The target is a histidine triad (HIT) family protein from Kaistella.

Target sequence: MASIFTKIVKGEISAYVIAEDAENLAFLDAMPLVEGHTLVIPKEETDFIFDLESEAYKNLWAFAQKVAKKLEVAYPAKRIAVAVVGLEVPHAHIHLIPISKMEDMNFKNARLEFSEEEYKRIQQRIVNSEALNL

Starting minibinder sequence: KKLKNLKGKYDYVVAQFGYDEDDDEYFFKIVFPNSKDVDKFERIRGSSSDKEEALEELEEYIEEIEEEGAVAYDKEDFAGGTFRLSFKFQ

Modelled complex:
């Protein structure tokens, strides 16, 4: 059975896409710890991120670096935190989280809820934070 | 005094101000994205426990950016008195 992230890649489930290249996709987390909490995934369904083929692994992280820089422009956060956990969805994903304190990336925190209109505003802020696109 | 020849090198500059609760410090960043080369993404950072001191230093950089021909076109406020100010060259 395809993962929920594969369904997003196929367009079967909608997501607030931030960036995309030939092999990778970035979109807003549906269960965010903070505003701007983003997931970066390979389009190829692989459970463990460390099981990706070497070139796919490198390309995923290079893409994640570019997405992190978009978030850094979009949000006045002290850092863009990076986490790989992988317990919730059996599809490799990198968390990118705008943080200014350690508590901001505590995965036990209550998750934020955004309306559709708020998600669109957040998406546009991140997409529009560059003079030139990725 | 440090910022020269920005026009033609960067299309877009972002000034940011925030608060670090862990260290109890106000921080700023000036971010210079470069869409042609991700390795040329540049940033200037500063911080102070005194809010007005941090804002004053940020404002000095903003004056330099404006002297180089950049014009603010967007400002966005966030929780906790943090904000982002975006500039582009005419």
């Amino acid at each position: 059975m395809a993962s929920i992230f594969t369904k997003i890649v196929k367009g079967e489930i909608s997501a607030y896409v931030i960036a995309e290249d030939a092999e990778n996709l970035a979109f807003l987390d549906a269960m965010p710890l903070v505003e701007g909490h983003t997931l970066v995934i390979p389009k190829e369904e692989t459970d463990f991120i460390f099981d990706l083929e070497s070139e796919a692994y490198k390309n995923l992280w290079a893409f994640a670096q570019k997405v992190a820089k978009k978030l850094e422009v979009a949000y006045p956060a002290k850092r863009i935190a990076v986490a790989v956990v992988g317990l919730e969805v059996p599809h490799a994903h990198i968390h990118l989280i705008p943080i200014s304190k350690m508590e901001d990336m505590n995965f036990k925190n209550a998750r934020l809820e955004f309306s559709e209109e708020e998600y669109k505003r957040i998406q546009q802020r991140i997409v529009n934070s560059e003079a030139l696109n990725l | 005094k440090k910022l020269k020849n920005l026009k033609g090198k960067y299309d877009y500059v972002v000034a940011q101000f925030g608060y670090d609760e862990d260290d109890d410090e106000y921080f700023f960043k000036i971010v210079f994205p470069n869409s042609k080369d991700v390795d040329k993404f540049e940033r200037i950072r500063g911080s102070s426990s005194d809010k007005e001191e941090a804002l004053e230093e940020l404002e000095e950089y903003i004056e330099e950016i404006e002297e180089e021909g950049a014009v603010a076109y967007d400002k966005e406020d966030f929780a906790g008195g943090t904000f982002r100010l975006s500039f582009k060259f005419q």

All structures and binding effects here were predicted by a model, and experiments might show otherwise.

The first mutant carried Ile44Val, at a position in the binder's third strand that made no lasting contact with the target. Its predicted effect on binding was favorable, and it became the parent, the design on which further substitutions were made. Val44 made no lasting contact either. Binder Pro33 gained packing against target Glu130, but the contacts offered no direct explanation for the improvement.

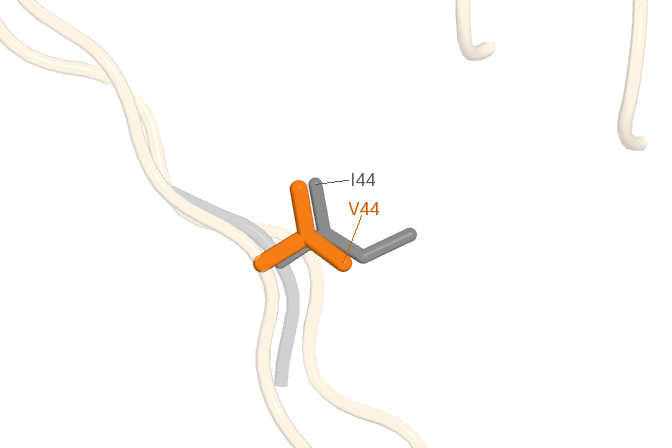
Ile44Val, with the old side chain gray and the new one orange; target residues, blue in close-ups, are too distant to appear here. Here and below, any dashes link polar atoms that lie close in one sampled model; some don't hold up in repeat predictions, and the text doesn't count them.

Gln16Met and Glu21Met were introduced together. In the binder's first strand, Gln16 hydrogen-bonded to the target backbone at Glu72, Val73 and Tyr75 and touched Pro76, while binder loop residue Glu21 formed a salt bridge with target Lys101. The pair seemed to hurt predicted binding and was dropped. The methionines kept the packing but lost the hydrogen bonds and salt bridge, as expected of nonpolar side chains. Either loss could have been responsible.

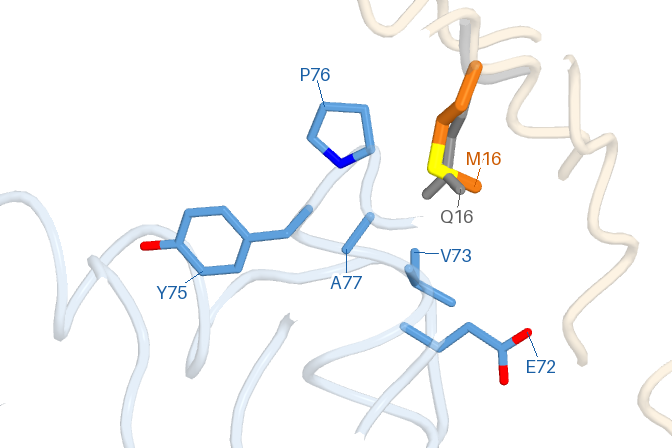
Gln16Met with target Glu72, Val73, Tyr75, Pro76 and Ala77.

The next mutant combined Phe27Leu and Val38Ile. Phe27, in the binder's second strand, rested against target Pro76, Ala77, Lys78 and Ser100; Val38, in a binder loop, touched target Lys66, Lys69 and Leu132. The modelled complex appeared less stable, so the parent was retained. Leu27 reached only Lys78, and Ile38 exchanged Leu132 for target Gln65. Leucine may have covered the surface less well than a flat ring, although the two effects were not separated.

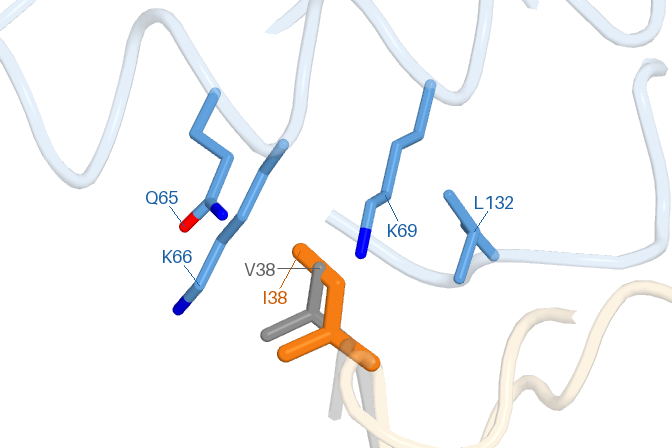
Val38Ile with target Gln65, Lys66, Lys69 and Leu132.

Ser35Thr altered a binder loop residue that only grazed target Ala131, Leu132 and Asn133. It yielded a binder predicted to be about equivalent to the parent and was not kept. Threonine brushed target Glu130, Ala131 and Leu132, so its extra methyl group apparently found little to pack against.

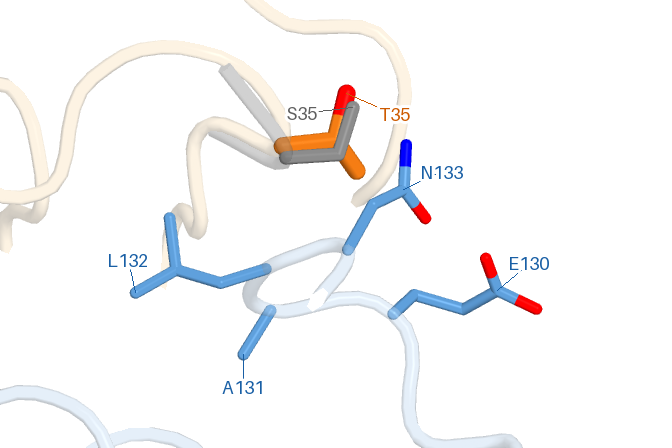
Ser35Thr beside target Glu130 through Asn133.

Gln16Met was then paired with Phe78Tyr. Binder Gln16 bonded to the target backbone as before, and Phe78, in the fourth strand, lay against target Tyr75, Pro76 and Arg125. Predicted binding was diminished, and the mutant was set aside. Met16 again lost the backbone hydrogen bonds, while Tyr78 hydrogen-bonded to Arg125 but left Tyr75. Two setbacks sharing Gln16Met cast suspicion on it, but it was never tested alone.

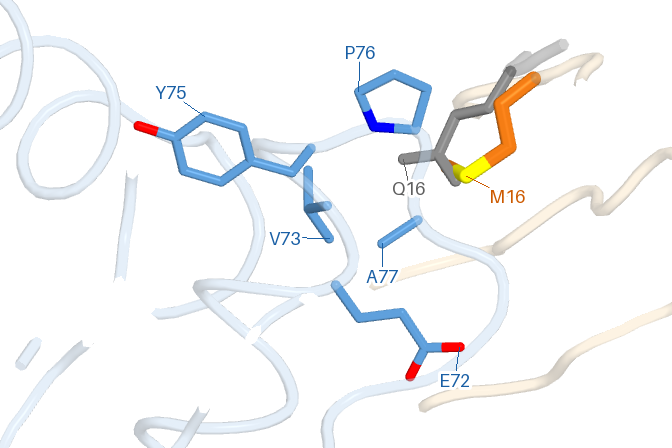
Gln16Met beside target Glu72, Val73, Tyr75, Pro76 and Ala77.

Phe27Asp replaced the ring lying against target Pro76, Ala77, Lys78 and Ser100 with a short, acidic side chain. The prediction was strongly unfavorable, and the parent stood. Despite its complementary charge, Asp27 scarcely reached Lys78, and binder Gln16 lost its hydrogen bonds to target Glu72 and Val73. The ring probably both covered this patch and steadied neighboring contacts.

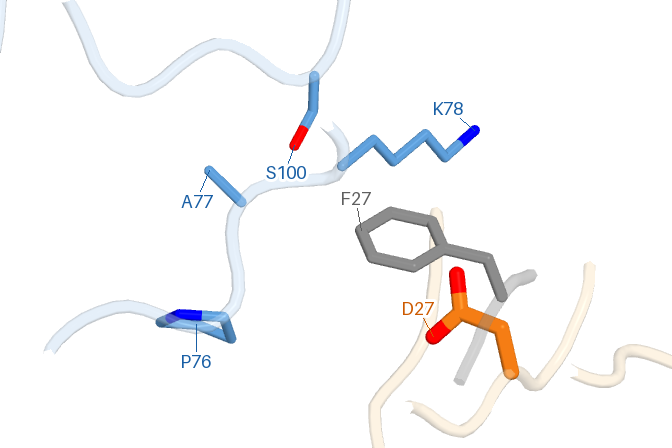
Phe27Asp with target Pro76, Ala77, Lys78 and Ser100.

Asp22Tyr changed a binder loop residue that touched target Lys101 and hydrogen-bonded to the backbone of target Met102. In the model it seemed to hurt binding, and it was discarded. Tyr22 kept the packing but lost the hydrogen bond, suggesting that a compact carboxylate suited this site better. New bonds from binder Tyr12 to the target backbone at Glu130 and Ala131 evidently did not compensate.

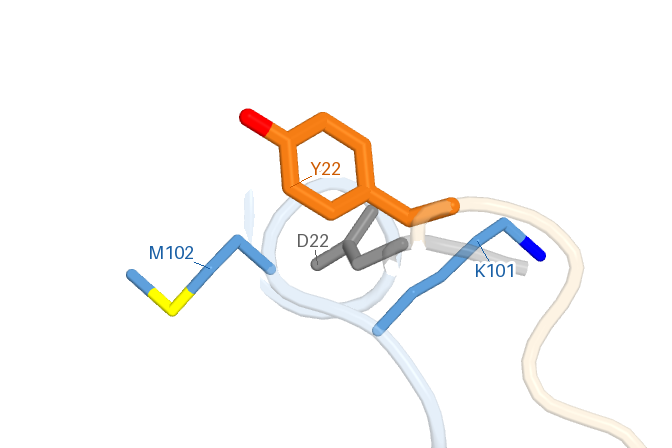
Asp22Tyr with target Lys101 and Met102.

Phe27His placed a smaller, more polar ring where phenylalanine met target Pro76 through Lys78 and Ser100. The computed complex appeared far less stable than that of the parent, which was retained. His27 packed only against Lys78, and binder Glu25 lost its salt bridge to that lysine. Aromatic character alone thus seemed insufficient; the amount of nonpolar surface probably mattered too.

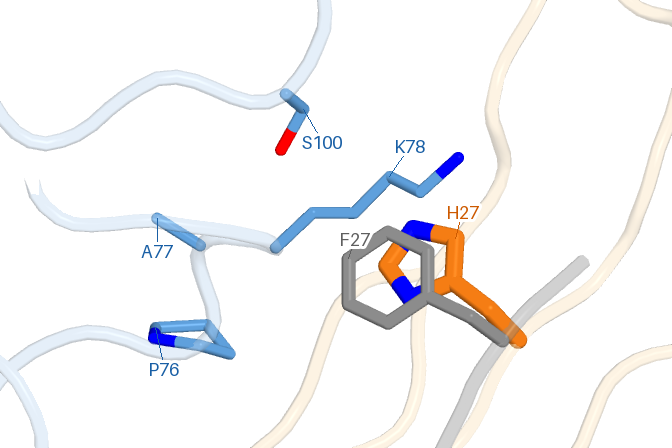
Phe27His with target Pro76, Ala77, Lys78 and Ser100.

Tyr73Ala and Arg84Phe were made in the binder's fourth and fifth strands. Tyr73 hydrogen-bonded to target Glu130, and Arg84 bonded to the backbone of target Ala74 while lying near the like-charged target Arg125. The pair yielded a far looser predicted binder and was rejected. The model could not place this mutant reliably on the target, so no contacts could explain the result or apportion the blame.

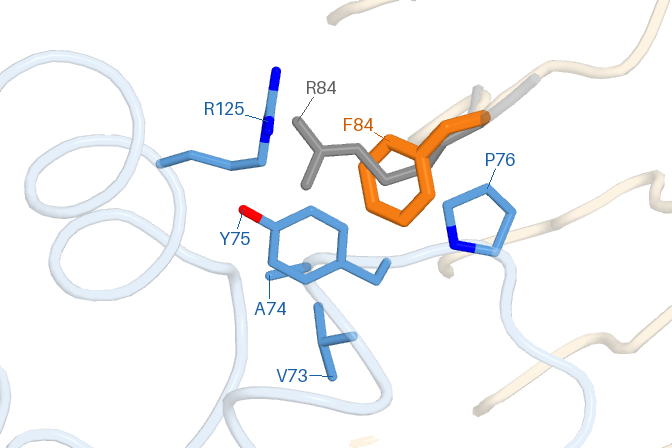
Arg84Phe, overlaid on the parent's pose, with target Val73 through Pro76 and Arg125.

Another mutant joined Phe41Tyr with Glu76Asp. Binder loop residue Phe41 lay on the target helix at Lys69, Glu72 and Val73, and Glu76, in the fourth strand, formed a salt bridge with target Arg125. Computed binding was diminished, and neither substitution was kept. Tyr41 added a hydrogen bond to Glu72 and Asp76 preserved the bridge, but binder Val31 lost its packing on the helix and Pro33 left target Glu130. These indirect losses may have outweighed the new bond.

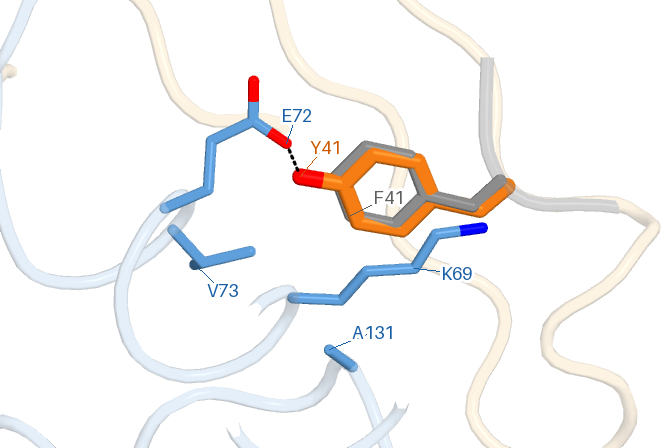
Phe41Tyr with target Lys69, Glu72, Val73 and Ala131.

Val31Leu lengthened a side chain in the binder's second strand that touched target Glu72 and Val73. The predicted effect was favorable, and this mutant, which also carried Ile44Val, became the parent. Leu31 touched the same residues, while binder Lys29 gained packing and a backbone hydrogen bond at target Lys78. Leucine probably filled the space against the helix better, even though binder Phe41 lost contact with Glu72.

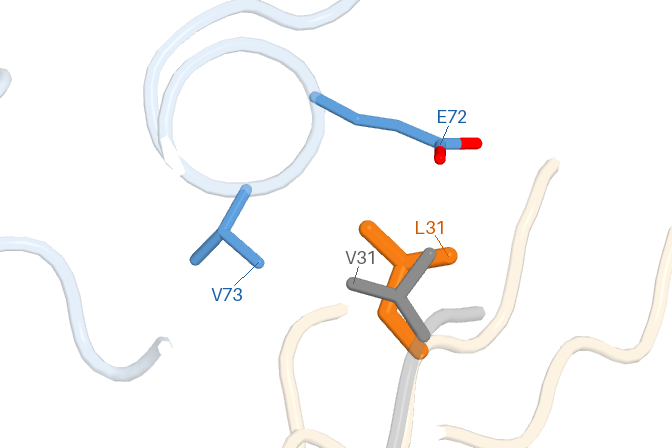
Val31Leu with target Glu72 and Val73.

Glu21Ile removed the charge from the binder loop residue paired with target Lys101. It seemed to hurt modelled binding and was not adopted. Ile21 still touched the lysine but could form no salt bridge. As with Met21 earlier, nonpolar contact appeared to be a poor replacement for charge pairing.

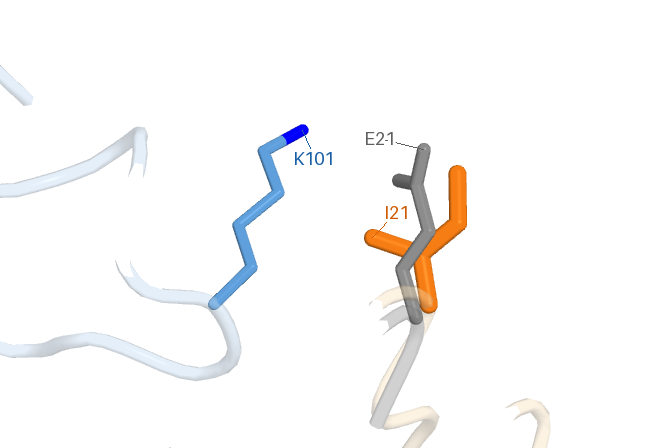
Glu21Ile with target Lys101.

Leu31Ala trimmed the side chain resting on target Glu72 and Val73 to a methyl group. The predicted complex appeared far less stable, so leucine stayed. Ala31 made no persistent contact, and binder Lys29 lost both its salt bridge to Glu72 and its hold on target Lys78. The order of leucine over valine over alanine suggested that this position needed enough reach to meet the helix.

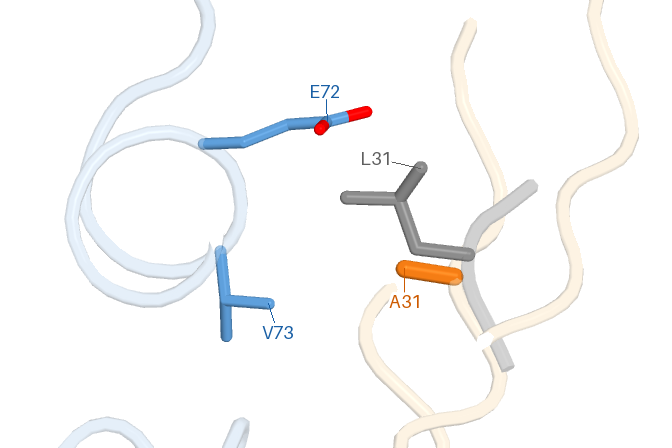
Leu31Ala with target Glu72 and Val73.

Tyr73Leu replaced the binder tyrosine that packed against and hydrogen-bonded to target Glu130. It yielded a binder with about the parent's predicted affinity and was not carried forward. Leu73 only skimmed Glu130, so that hydrogen bond seemed dispensable. This hinted that Arg84Phe had harmed the earlier double mutant, although alanine at position 73 need not behave like leucine.

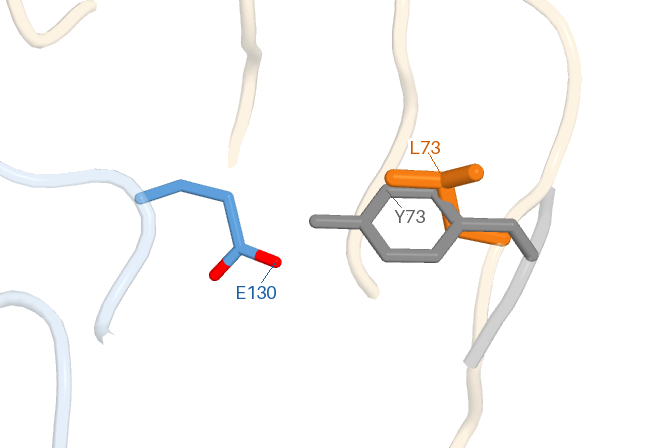
Tyr73Leu with target Glu130.

Phe78Ala removed the binder ring that contacted target Tyr75, Pro76 and Arg125. Predicted binding was diminished, and the parent was kept. Ala78 had no lasting contact with the target and other contacts were unchanged, making the lost ring packing the likely cause.

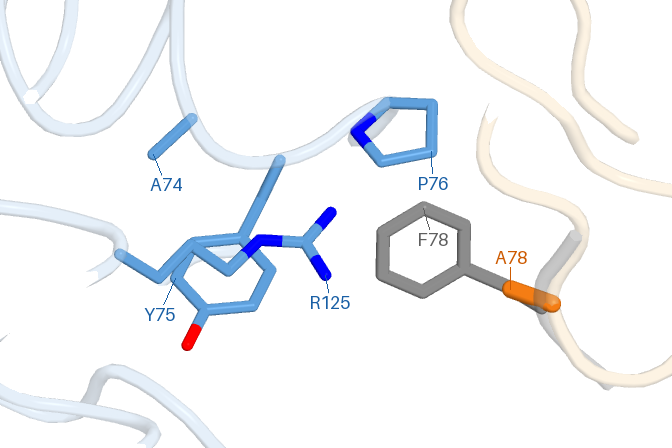
Phe78Ala with target Ala74, Tyr75, Pro76 and Arg125.

Phe27Tyr was combined with Ser35Thr. In this parent, Phe27 lay against target Ala77 and Lys78, and Ser35 lightly touched target Ala131 through Asn133. The prediction was favorable, and both substitutions were kept. Tyr27 preserved the packing and added hydrogen bonds to target Ser100 and the backbone of Pro76 and Lys78, while the backbone of Thr35 bonded to that of Asn133. Unlike leucine, aspartate or histidine, tyrosine retained the six-membered ring while offering a hydroxyl. Because Ser35Thr alone had been neutral in an earlier parent, Tyr27 was the likelier contributor, though a joint effect remained possible.

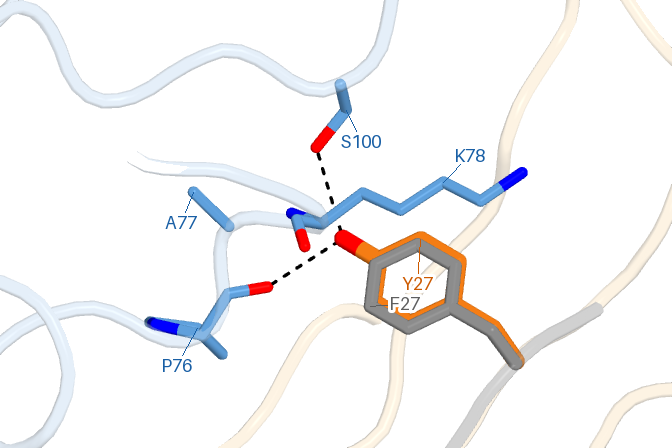
Phe27Tyr with target Pro76, Ala77, Lys78 and Ser100.

This mutant was the best design overall. It carried Phe27Tyr, Val31Leu, Ser35Thr and Ile44Val, had a confidently modelled interface, and was predicted to bind far better than the starting design.

Final sequence: KKLKNLKGKYDYVVAQFGYDEDDDEYYFKILFPNTKDVDKFERVRGSSSDKEEALEELEEYIEEIEEEGAVAYDKEDFAGGTFRLSFKFQ

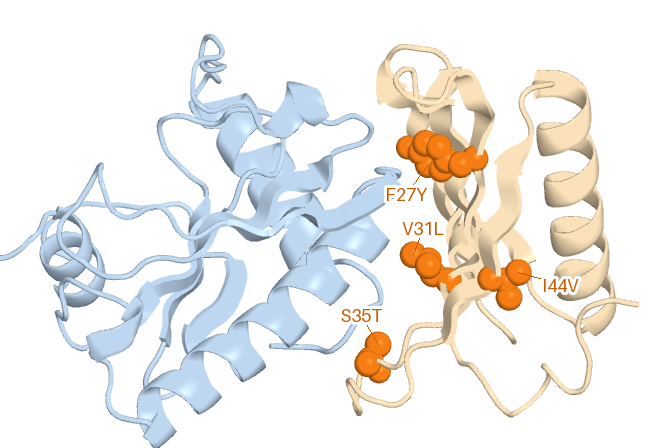
The final complex, with the target pale blue, the binder pale orange and the side chains that differ from the start shown as orange spheres.

Taken together, the predictions favored large side chains at three binder positions: leucine at 31 against target Glu72 and Val73, phenylalanine at 78 against target Tyr75, Pro76 and Arg125, and a six-membered aromatic ring at 27 against target Ala77 and Lys78. That ring did best as tyrosine, accompanied by Thr35. Around this packing, they favored keeping the binder's polar partners: Glu21 for target Lys101, Asp22 for the backbone of target Met102, and probably Gln16 for the target backbone at Glu72, Val73 and Tyr75. Valine was preferred at binder position 44 for no evident reason, and position 73 tolerated leucine.

The changes most strongly disfavored were aspartate or histidine at 27, alanine at 31, and Tyr73Ala combined with Arg84Phe. The predictions also argued against removing the ring at 78 or exchanging the acidic loop residues at 21 and 22 for bulky, uncharged ones.